# Side-chain edits to a minibinder against TEN1

The surface of CST complex subunit TEN1 considered here was formed by one face of its C-terminal helix, the loop leading into that helix, the N-terminal segment and a few neighbouring strand residues. It mixed aliphatic and aromatic side chains with polar and charged ones. Mutants of a 63-residue minibinder were ranked against this target, each being made from, and compared with, the best design so far. No binding measurements entered this work, and every structure and outcome was a computed prediction.

Target sequence: MLPAAGAYHFLWEINSALIPEGETLRTFGRLCSYNTVSSEAILTAQHTSVQYQIRICTKFVEPFQAQLGSVYIVLGETEYGESEEVVVKARVFTCAEGINLQLLQKAIEEQRKYFHERKKNLEVNPS

Starting binder sequence: SRERIEEFLRELLHAFVEEVPSEDGGPRVALYDENGELVSVEPLEVVSEDAERIARRLVAELQ

Structure prediction before any mutation:
């Protein structure tokens, strides 16, 4: 079964699960570094006092103005290199102005809760 | 701006939906869970109203 295109995953979910190569996903984090020579960016996020990172290939979204420390949202496909570390090949790489990591996390949790409640059929009169 | 944030949150809620044709009841959307499994088919206007409500609540919690 294939997931819907652009499904959101938290950084800790990507690092802790085997996601198939080539899978399309969305994720987000704080831009902590950007290497223009190698076209690689690193996003970070904390969860339960643990820091998680993910490597982003920015080759196909360059040029962009990197704002270190800002929150970025990425849409792309997973790729595993020779080191077997996951890299997301970004097709969209956007600074989320005015939105912090806590808000993004809450929004995704509310989305999952909304869908879960529709699945459980807890409403008395579904429309 | 708050308006941009609300629009972004509404888009998040639609990330797992697919619009389906309807004969007489107006547009409907299929809701999928994080595993890609179909959860339900709902009227678009209901999902849109729910997304707006959730987005406004989340923005208000920023204060």
């Amino acid at each position: 079964m294939l997931p819907a295109a652009g499904a959101y995953h938290f950084l800790w979910e990507i690092n802790s699960a085997l996601i198939p190569e080539g899978e399309t996903l969305r994720t987000f984090g704080r831009l902590c570094s950007y290497n223009t020579v190698s076209s690689e960016a690193i996003l970070t996020a904390q969860h339960t006092s643990v820091q998680y990172q993910i490597r982003i290939c920015t080759k196909f979204v360059e040029p962009f103005q990197a704002q270190l420390g800002s929150v970025y949202i990425v849409l792309g496909e997973t790729e595993y290199g020779e080191s077997e570390e996951v890299v997301v090949k970004a097709r969209v790489f956007t600074c989320a102005e005015g939105i912090n990591l806590q808000l993004l996390q809450k929004a995704i949790e509310e989305q999952r809760k909304y869908f879960h409640e529709r699945k459980k059929n807890l409403e008395v009169n579904p429309s | 701006s708050r308006e941009r944030i609300e629009e972004f949150l509404r888009e998040l809620l639609h990330a797992f939906v697919e619009e389906v044709p309807s004969e007489d009841g107006g547009p409907r959307v299929a809701l999928y869970d994080e595993n890609g499994e179909l959860v339900s088919v709902e009227p678009l206007e209901v999902v849109s109203e729910d997304a707006e409500r959730i987005a406004r609540r989340l923005v208000a919690e920023l204060q």

The starting binder could not be placed reliably on TEN1, so none of its residues had assignable contacts. All edits below refer to binder positions.

## Leu31Phe/Asp33Gln

Leu31, in the second strand, became aromatic, and the loop residue Asp33 lost its charge. The pair can be thought of as a predicted downgrade to binding. The mutant also lacked a dependable pose, leaving no contacts to explain the result, and the starting design was kept.

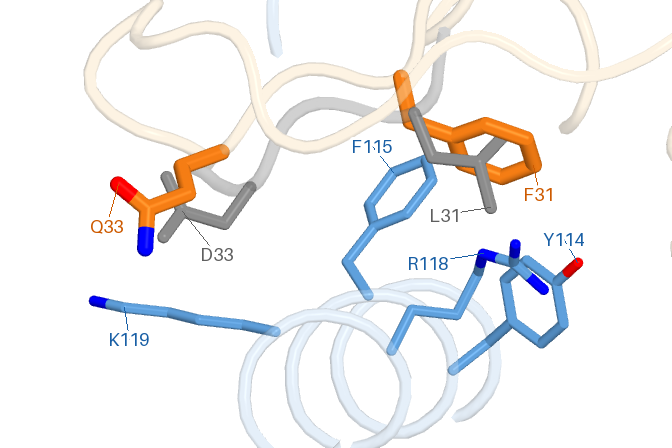
Leu31Phe/Asp33Gln is shown with old side chains in gray, new ones in orange, and target Tyr114, Phe115, Arg118 and Lys119 in blue. In every panel, a dashed line is a polar contact in that particular model; the text goes by what most predictions agree on, which may be fewer bonds.

## Leu31Ala/Ile54Glu

Leu31 was trimmed to a methyl group, and Ile54 in the second helix became acidic. When binding was evaluated computationally, these edits hurt it. Both removed hydrophobic bulk, a possible cause that the uncertain placement could not confirm.

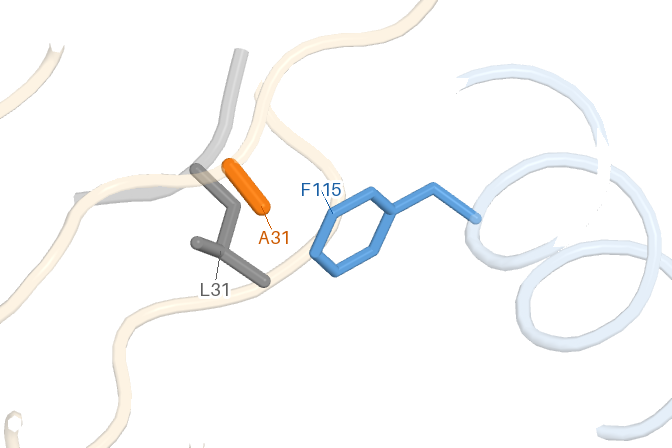
Leu31Ala is shown beside target Phe115, with the old binder laid onto the new pose.

## Leu13Val/Ile54Glu

The same glutamate was paired with a shorter, β-branched residue at Leu13 in the first helix. According to the structural model, binding decreased, and no reliable pose emerged. Valine suits helices less well than leucine, although the glutamate could equally have been responsible.

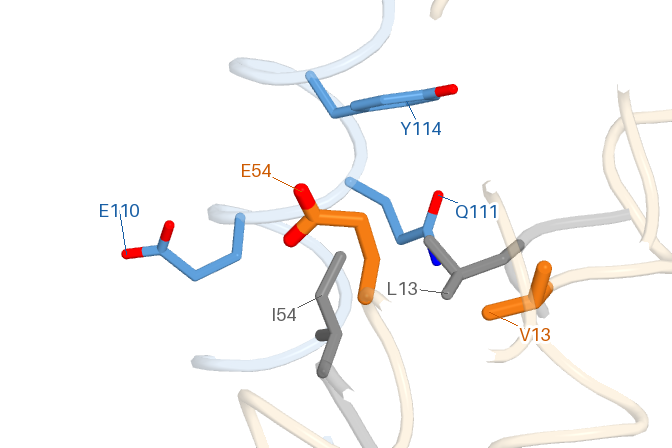
Leu13Val/Ile54Glu is shown with target Glu110, Gln111 and Tyr114.

## Val39Phe/Glu42Arg

In the third strand, Val39 was enlarged and the charge of Glu42 was reversed. The prediction for this mutant: a worse binder. Its position on TEN1 remained unresolved, so the loss had no evident structural cause.

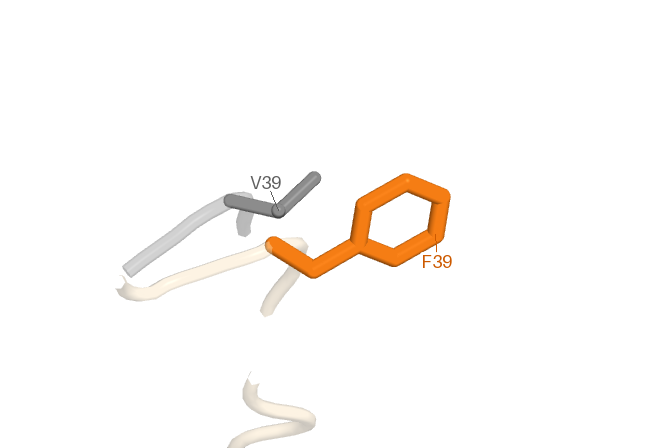
Val39Phe is shown with the old binder laid onto the new pose and no target residue near enough to draw.

## Leu12Asn/Arg57Phe

Leu12 in the first helix became a small amide, and Arg57 in the second exchanged its charge for an aromatic ring. After these edits, the binder was expected to lose affinity relative to the best design so far. No contacts could be assigned, but asparagine may have weakened the helix.

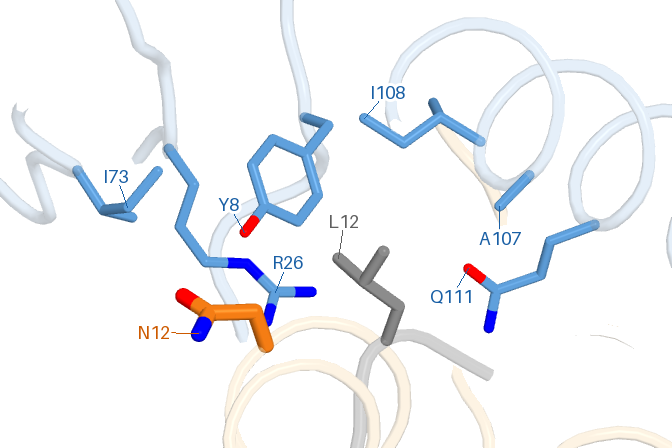
Leu12Asn is shown among target Tyr8, Arg26, Ile73, Ala107, Ile108 and Gln111.

## Leu13Glu/Leu31Arg

The helical Leu13 and the strand residue Leu31 both became charged. This is best regarded as a downgrade in modelled binding. The pose was again uncertain, so a penalty for burying charge remained only a conjecture.

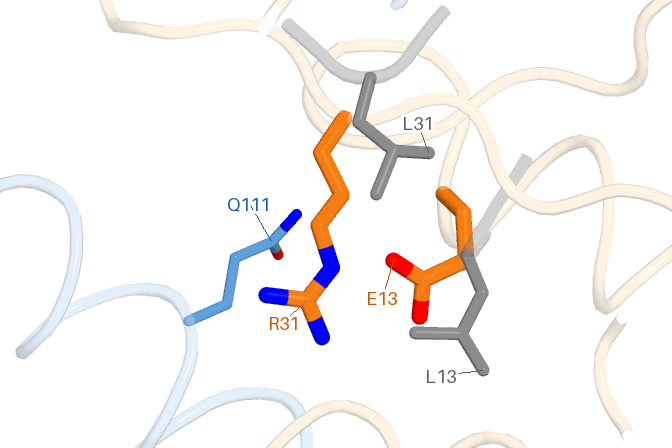
Leu13Glu/Leu31Arg is shown near target Gln111, with the old binder superposed on the new pose.

## Phe16His/Leu58Phe

Phe16, in the loop after the first helix, took a smaller, more polar ring, while Leu58 in the second helix became aromatic. Evaluation in the model indicated that the pair hurt binding. Without a settled pose, the reason stayed unknown.

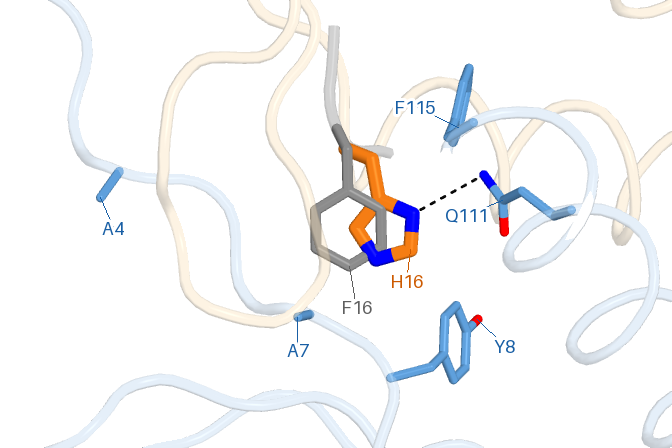
Phe16His is shown with target Ala4, Ala7, Tyr8, Gln111 and Phe115.

## Ile5Leu/Val47Ala

These edits removed β-branching from Ile5 in the first helix and Val47 in the second. According to the model, they reduced binding to the target. Both replacements generally favor helices, and the unresolved complex offered no explanation.

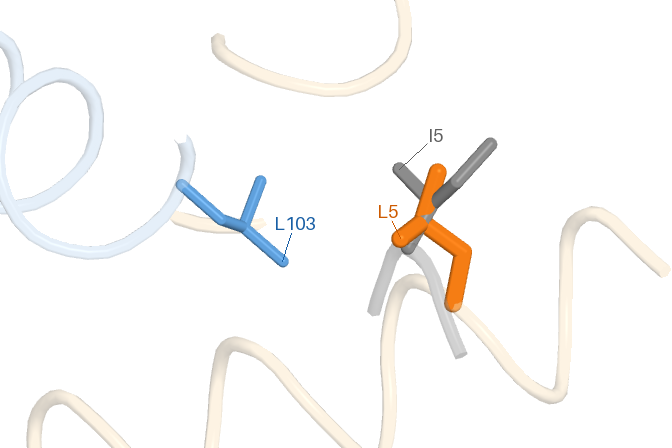
Ile5Leu is shown beside target Leu103, with the old binder laid onto the new pose.

## Val47Leu/Leu58Tyr

Val47 and Leu58, both in the second helix, were enlarged, the latter to a phenol. The computed outcome: a weaker binder. There was no trustworthy pose to interpret, and the starting sequence remained the best design so far.

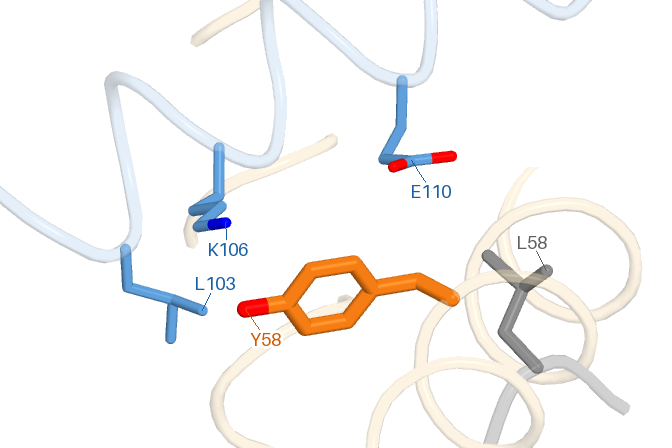
Leu58Tyr is shown with target Leu103, Lys106 and Glu110, the old binder being superposed on the new pose.

## Leu9Met/Phe16Gln

Leu9 in the first helix became a flexible methionine, and the loop residue Phe16 became a polar glutamine. After these edits, the binder showed a predicted gain in affinity over the starting design, and both were carried forward.

The complex could now be modelled with confidence. Met9 lay against Ala107, Glu110 and Gln111 of the target helix, while Gln16 grazed target residues Ala4 to Ala7 and Phe115. An amide may have suited the backbone of TEN1's N-terminal segment better than a phenyl ring, but neither edit was tested alone.

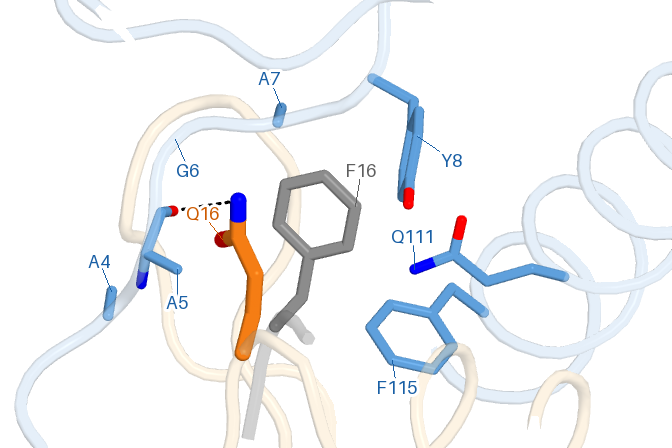
Phe16Gln is shown with target Ala4 to Tyr8, Gln111 and Phe115.

## Met9Val/Leu13Ile

Two first-helix residues became β-branched: Met9, which contacted target Ala107, Glu110 and Gln111, and Leu13, which rested on target Gln111, Tyr114 and Phe115. The pair can be considered roughly neutral for predicted binding, and it was not retained.

Val9 only brushed Ala107, and Ile13 kept Gln111 alone. The backbone of binder Leu12 lost its hydrogen bond to Gln111, and binder Ile54 left target Glu110. The thinner interface did not explain why the ranking held.

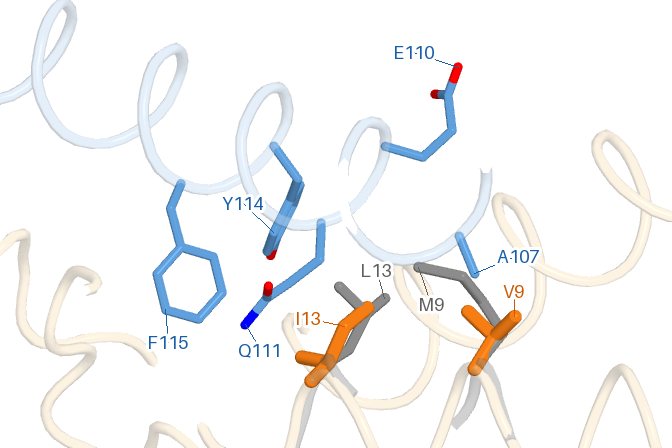
Met9Val/Leu13Ile is shown with target Ala107, Glu110, Gln111, Tyr114 and Phe115.

## Gln16Ile/Ser40Tyr

Gln16, in light contact with target Ala4 to Ala7 and Phe115, became isoleucine. Ser40, a third-strand residue skimming target Arg118 and Leu122, became tyrosine. On evaluation, the edits hurt modelled binding severely, and the defined pose was lost. This was consistent with a preference for an amide at position 16, although crowding by tyrosine was also possible.

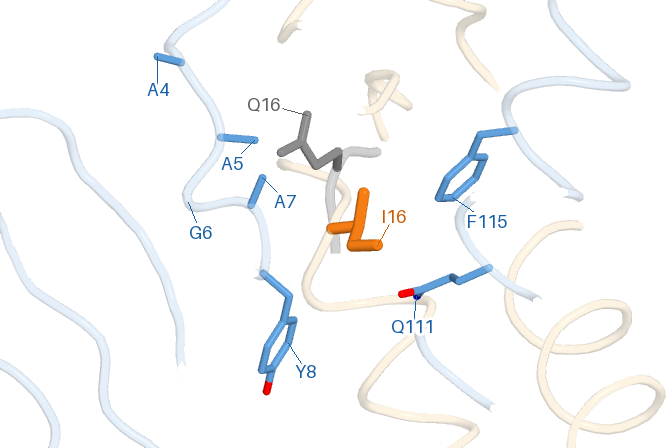
Gln16Ile is shown with target Ala4 to Tyr8, Gln111 and Phe115.

## Ala15Ser/Ala51Leu

Ala15 in the first helix gained a hydroxyl group, and Ala51 in the second gained aliphatic bulk. Neither alanine had touched TEN1 consistently. According to the structural model, the edits greatly increased binding, and this mutant became the best design so far.

Ser15 lay against target Tyr8 and hydrogen-bonded to target Gln111, while Leu51 reached the ring of target Tyr114. Contacts also shifted along the binder's first helix. Ile5 moved from target Leu103 to Ile99, Met9 gained target Leu103, Phe8 and Met9 left target Ala107, and the Leu13 backbone formed a hydrogen bond to Gln111. Engaging an unused position on each helix probably seated the binder better, though the individual contributions could not be separated.

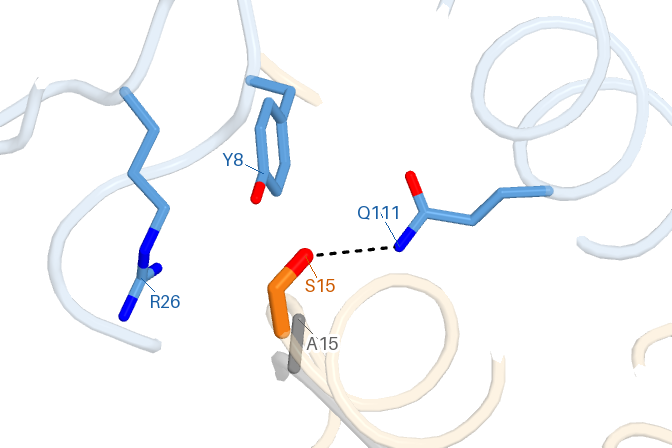
Ala15Ser is shown with target Tyr8, Arg26 and Gln111.

## Met9Lys/Leu31Met

Met9, now against target Ile99 and Leu103, became lysine, and Leu31, against target Phe115 and Arg118, became methionine. The prediction: a far worse binder, with no reliable placement. Lysine would have brought charge to an aliphatic patch, and methionine may have fitted Phe115 less snugly than leucine.

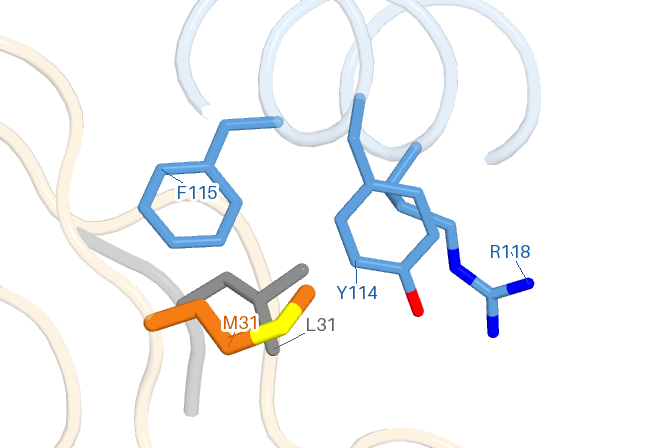
Leu31Met is shown with target Tyr114, Phe115 and Arg118.

## Tyr32Arg/Glu34Asp

Tyr32 in the second strand, which grazed target Phe115, became arginine, and the loop residue Glu34 was shortened. Glu34 had rested on target His9 and hydrogen-bonded to it through its own backbone, while lying near the like charge of target Glu13. After these edits, the binder was predicted to lose affinity relative to the best design so far.

Arg32 made a backbone hydrogen bond to target Lys119, which Asp34 touched lightly. Binder Leu13, Ser15 and Gln16 gained contacts with target Ala107, Arg26 and Tyr8, respectively. However, Ser15 left Tyr8, and binder Leu12 lost both Ala107 and its hydrogen bond to target Gln111. These losses, with that of the His9 contact, apparently outweighed the gains.

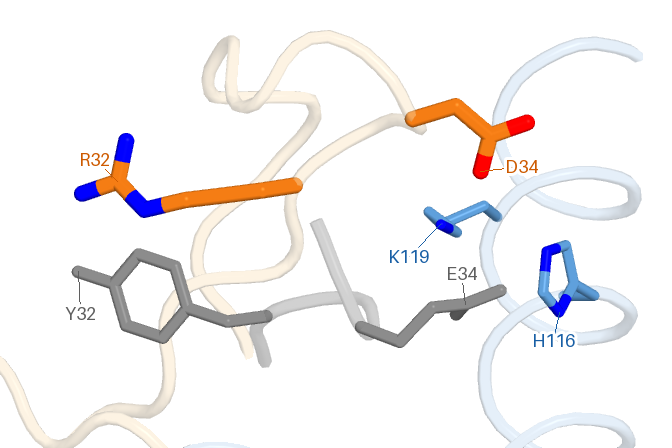
Tyr32Arg/Glu34Asp is shown near target His116 and Lys119, with the old binder laid onto the new pose.

## Leu12Lys/Leu31Ile

Lysine replaced Leu12, which sat among target Tyr8, Ala107 and Ile108 with its backbone bonded to Gln111. Isoleucine replaced Leu31 beside target Phe115 and Arg118. The mutant can be thought of as a large predicted downgrade, and its pose became indeterminate. Charge in a hydrophobic recess was a plausible cause, though altered branching at position 31 may have contributed.

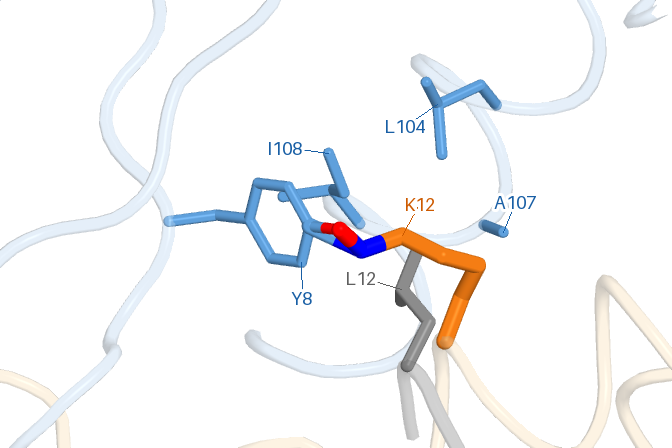
Leu12Lys is shown with target Tyr8, Leu104, Ala107 and Ile108.

## Ser15Glu/Glu42Asp

Ser15, which engaged target Tyr8 and Gln111, became larger and acidic, while Glu42, salt-bridged to target Arg118, was shortened. Binding was evaluated in the model and suffered greatly, with no dependable pose remaining. Glutamate may have been too bulky for the serine's site, and aspartate too short to reach Arg118.

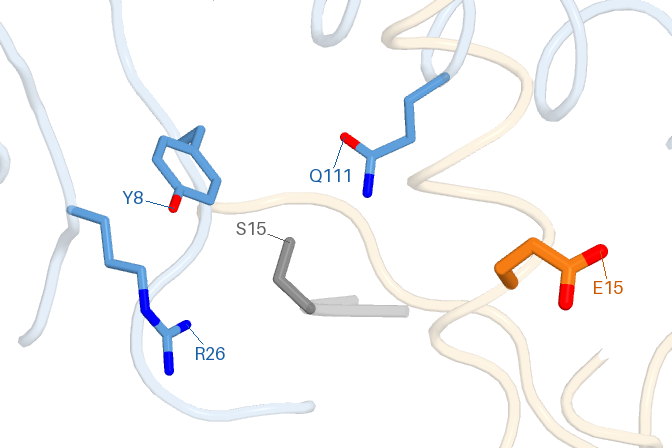
Ser15Glu is shown with target Tyr8, Arg26 and Gln111, the mutant being laid onto the earlier design's pose.

## Arg4Asn/Leu58Lys

Arg4 in the first helix, in marginal contact with target Glu97, became asparagine. Leu58, which covered target Leu103, Lys106 and Ala107, became lysine. According to the model, binding fell sharply and the binder could no longer be placed securely. The new lysine would probably have sacrificed hydrophobic packing and repelled Lys106, although the loss of Arg4 may also have mattered.

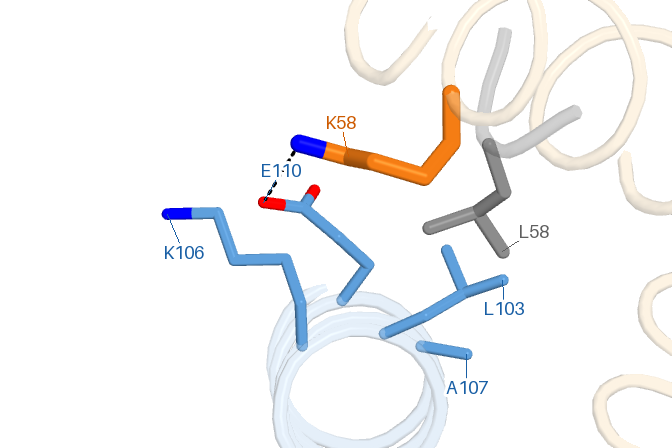
Leu58Lys is shown with target Leu103, Lys106, Ala107 and Glu110.

## Val47Trp/Leu51Thr

In the second helix, Val47, which just reached target Tyr114, became tryptophan, and Leu51, which lay against the same ring, became threonine. The computed result: a much poorer binder.

Trp47 contacted target Tyr114 and Phe115, but Thr51 made no persistent contact. Binder Val17 lost Phe115, and binder Leu58 lost target Leu103. Threonine, like the earlier alanine, seemed too short to reach Tyr114, and the indole may have displaced other packing.

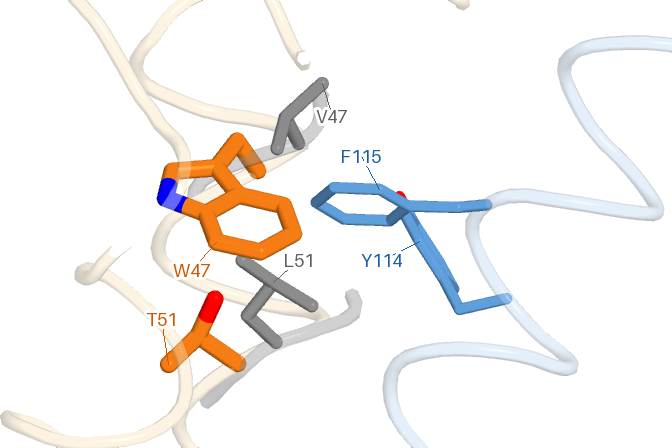
Val47Trp/Leu51Thr is shown with target Tyr114 and Phe115.

## Leu9Met/Ala15Ser/Phe16Gln/Ala51Leu

The best design overall carried these four edits. It ranked far above the start in predicted binding and had a confidently modelled interface.

Final binder sequence: SRERIEEFMRELLHSQVEEVPSEDGGPRVALYDENGELVSVEPLEVVSEDLERIARRLVAELQ

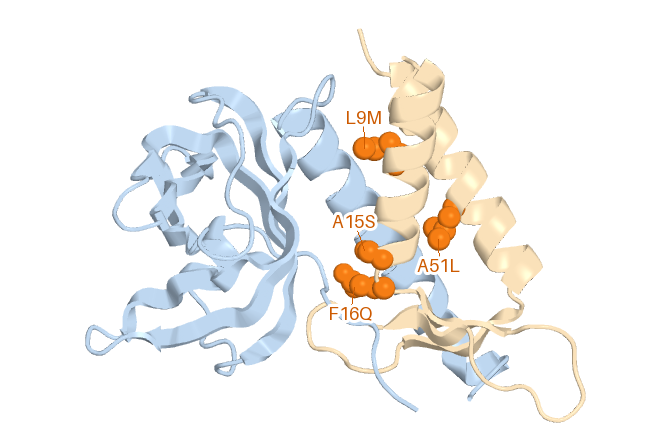
The whole final complex is shown with TEN1 in pale blue, the binder in pale orange and the side chains that differ from the start as orange spheres.

The predictions favored hydrophobic side chains along TEN1's C-terminal helix and its surroundings. On the binder's first helix, Ile5, Phe8 and Met9 together covered target Ile73, Ile99, Leu103 and Leu104, while Leu12 sat among target Tyr8, Ala107 and Ile108. On the second, Leu51 and Ile54 met target Tyr114, and Leu58 met target Leu103. From the binder's strands, Val17, Leu31 and Val39 gathered around target Phe115.

The favored polar residues were a small hydroxyl at position 15, bonded to target Gln111 alongside the backbones of binder Leu12 and Leu13, and glutamine at 16, bonded to the backbone of target Tyr8. Binder Glu42 and Arg57 formed salt bridges with target Arg118 and Glu110, respectively, while binder Asp50 and the Glu34 backbone hydrogen-bonded to target Tyr114 and His9.

Because edits came in pairs, preferences at single positions remained inferences. Within that limit, the predictions argued against charge at binder positions 9, 12, 54 and 58, any of the tested replacements for Leu31, a large acid at 15, hydrophobic bulk at 16, a short side chain at 51 and aromatic rings at 47 or 58. They favored medium-sized nonpolar side chains around compact hydrogen-bonding groups directed at TEN1's Tyr8 and Gln111.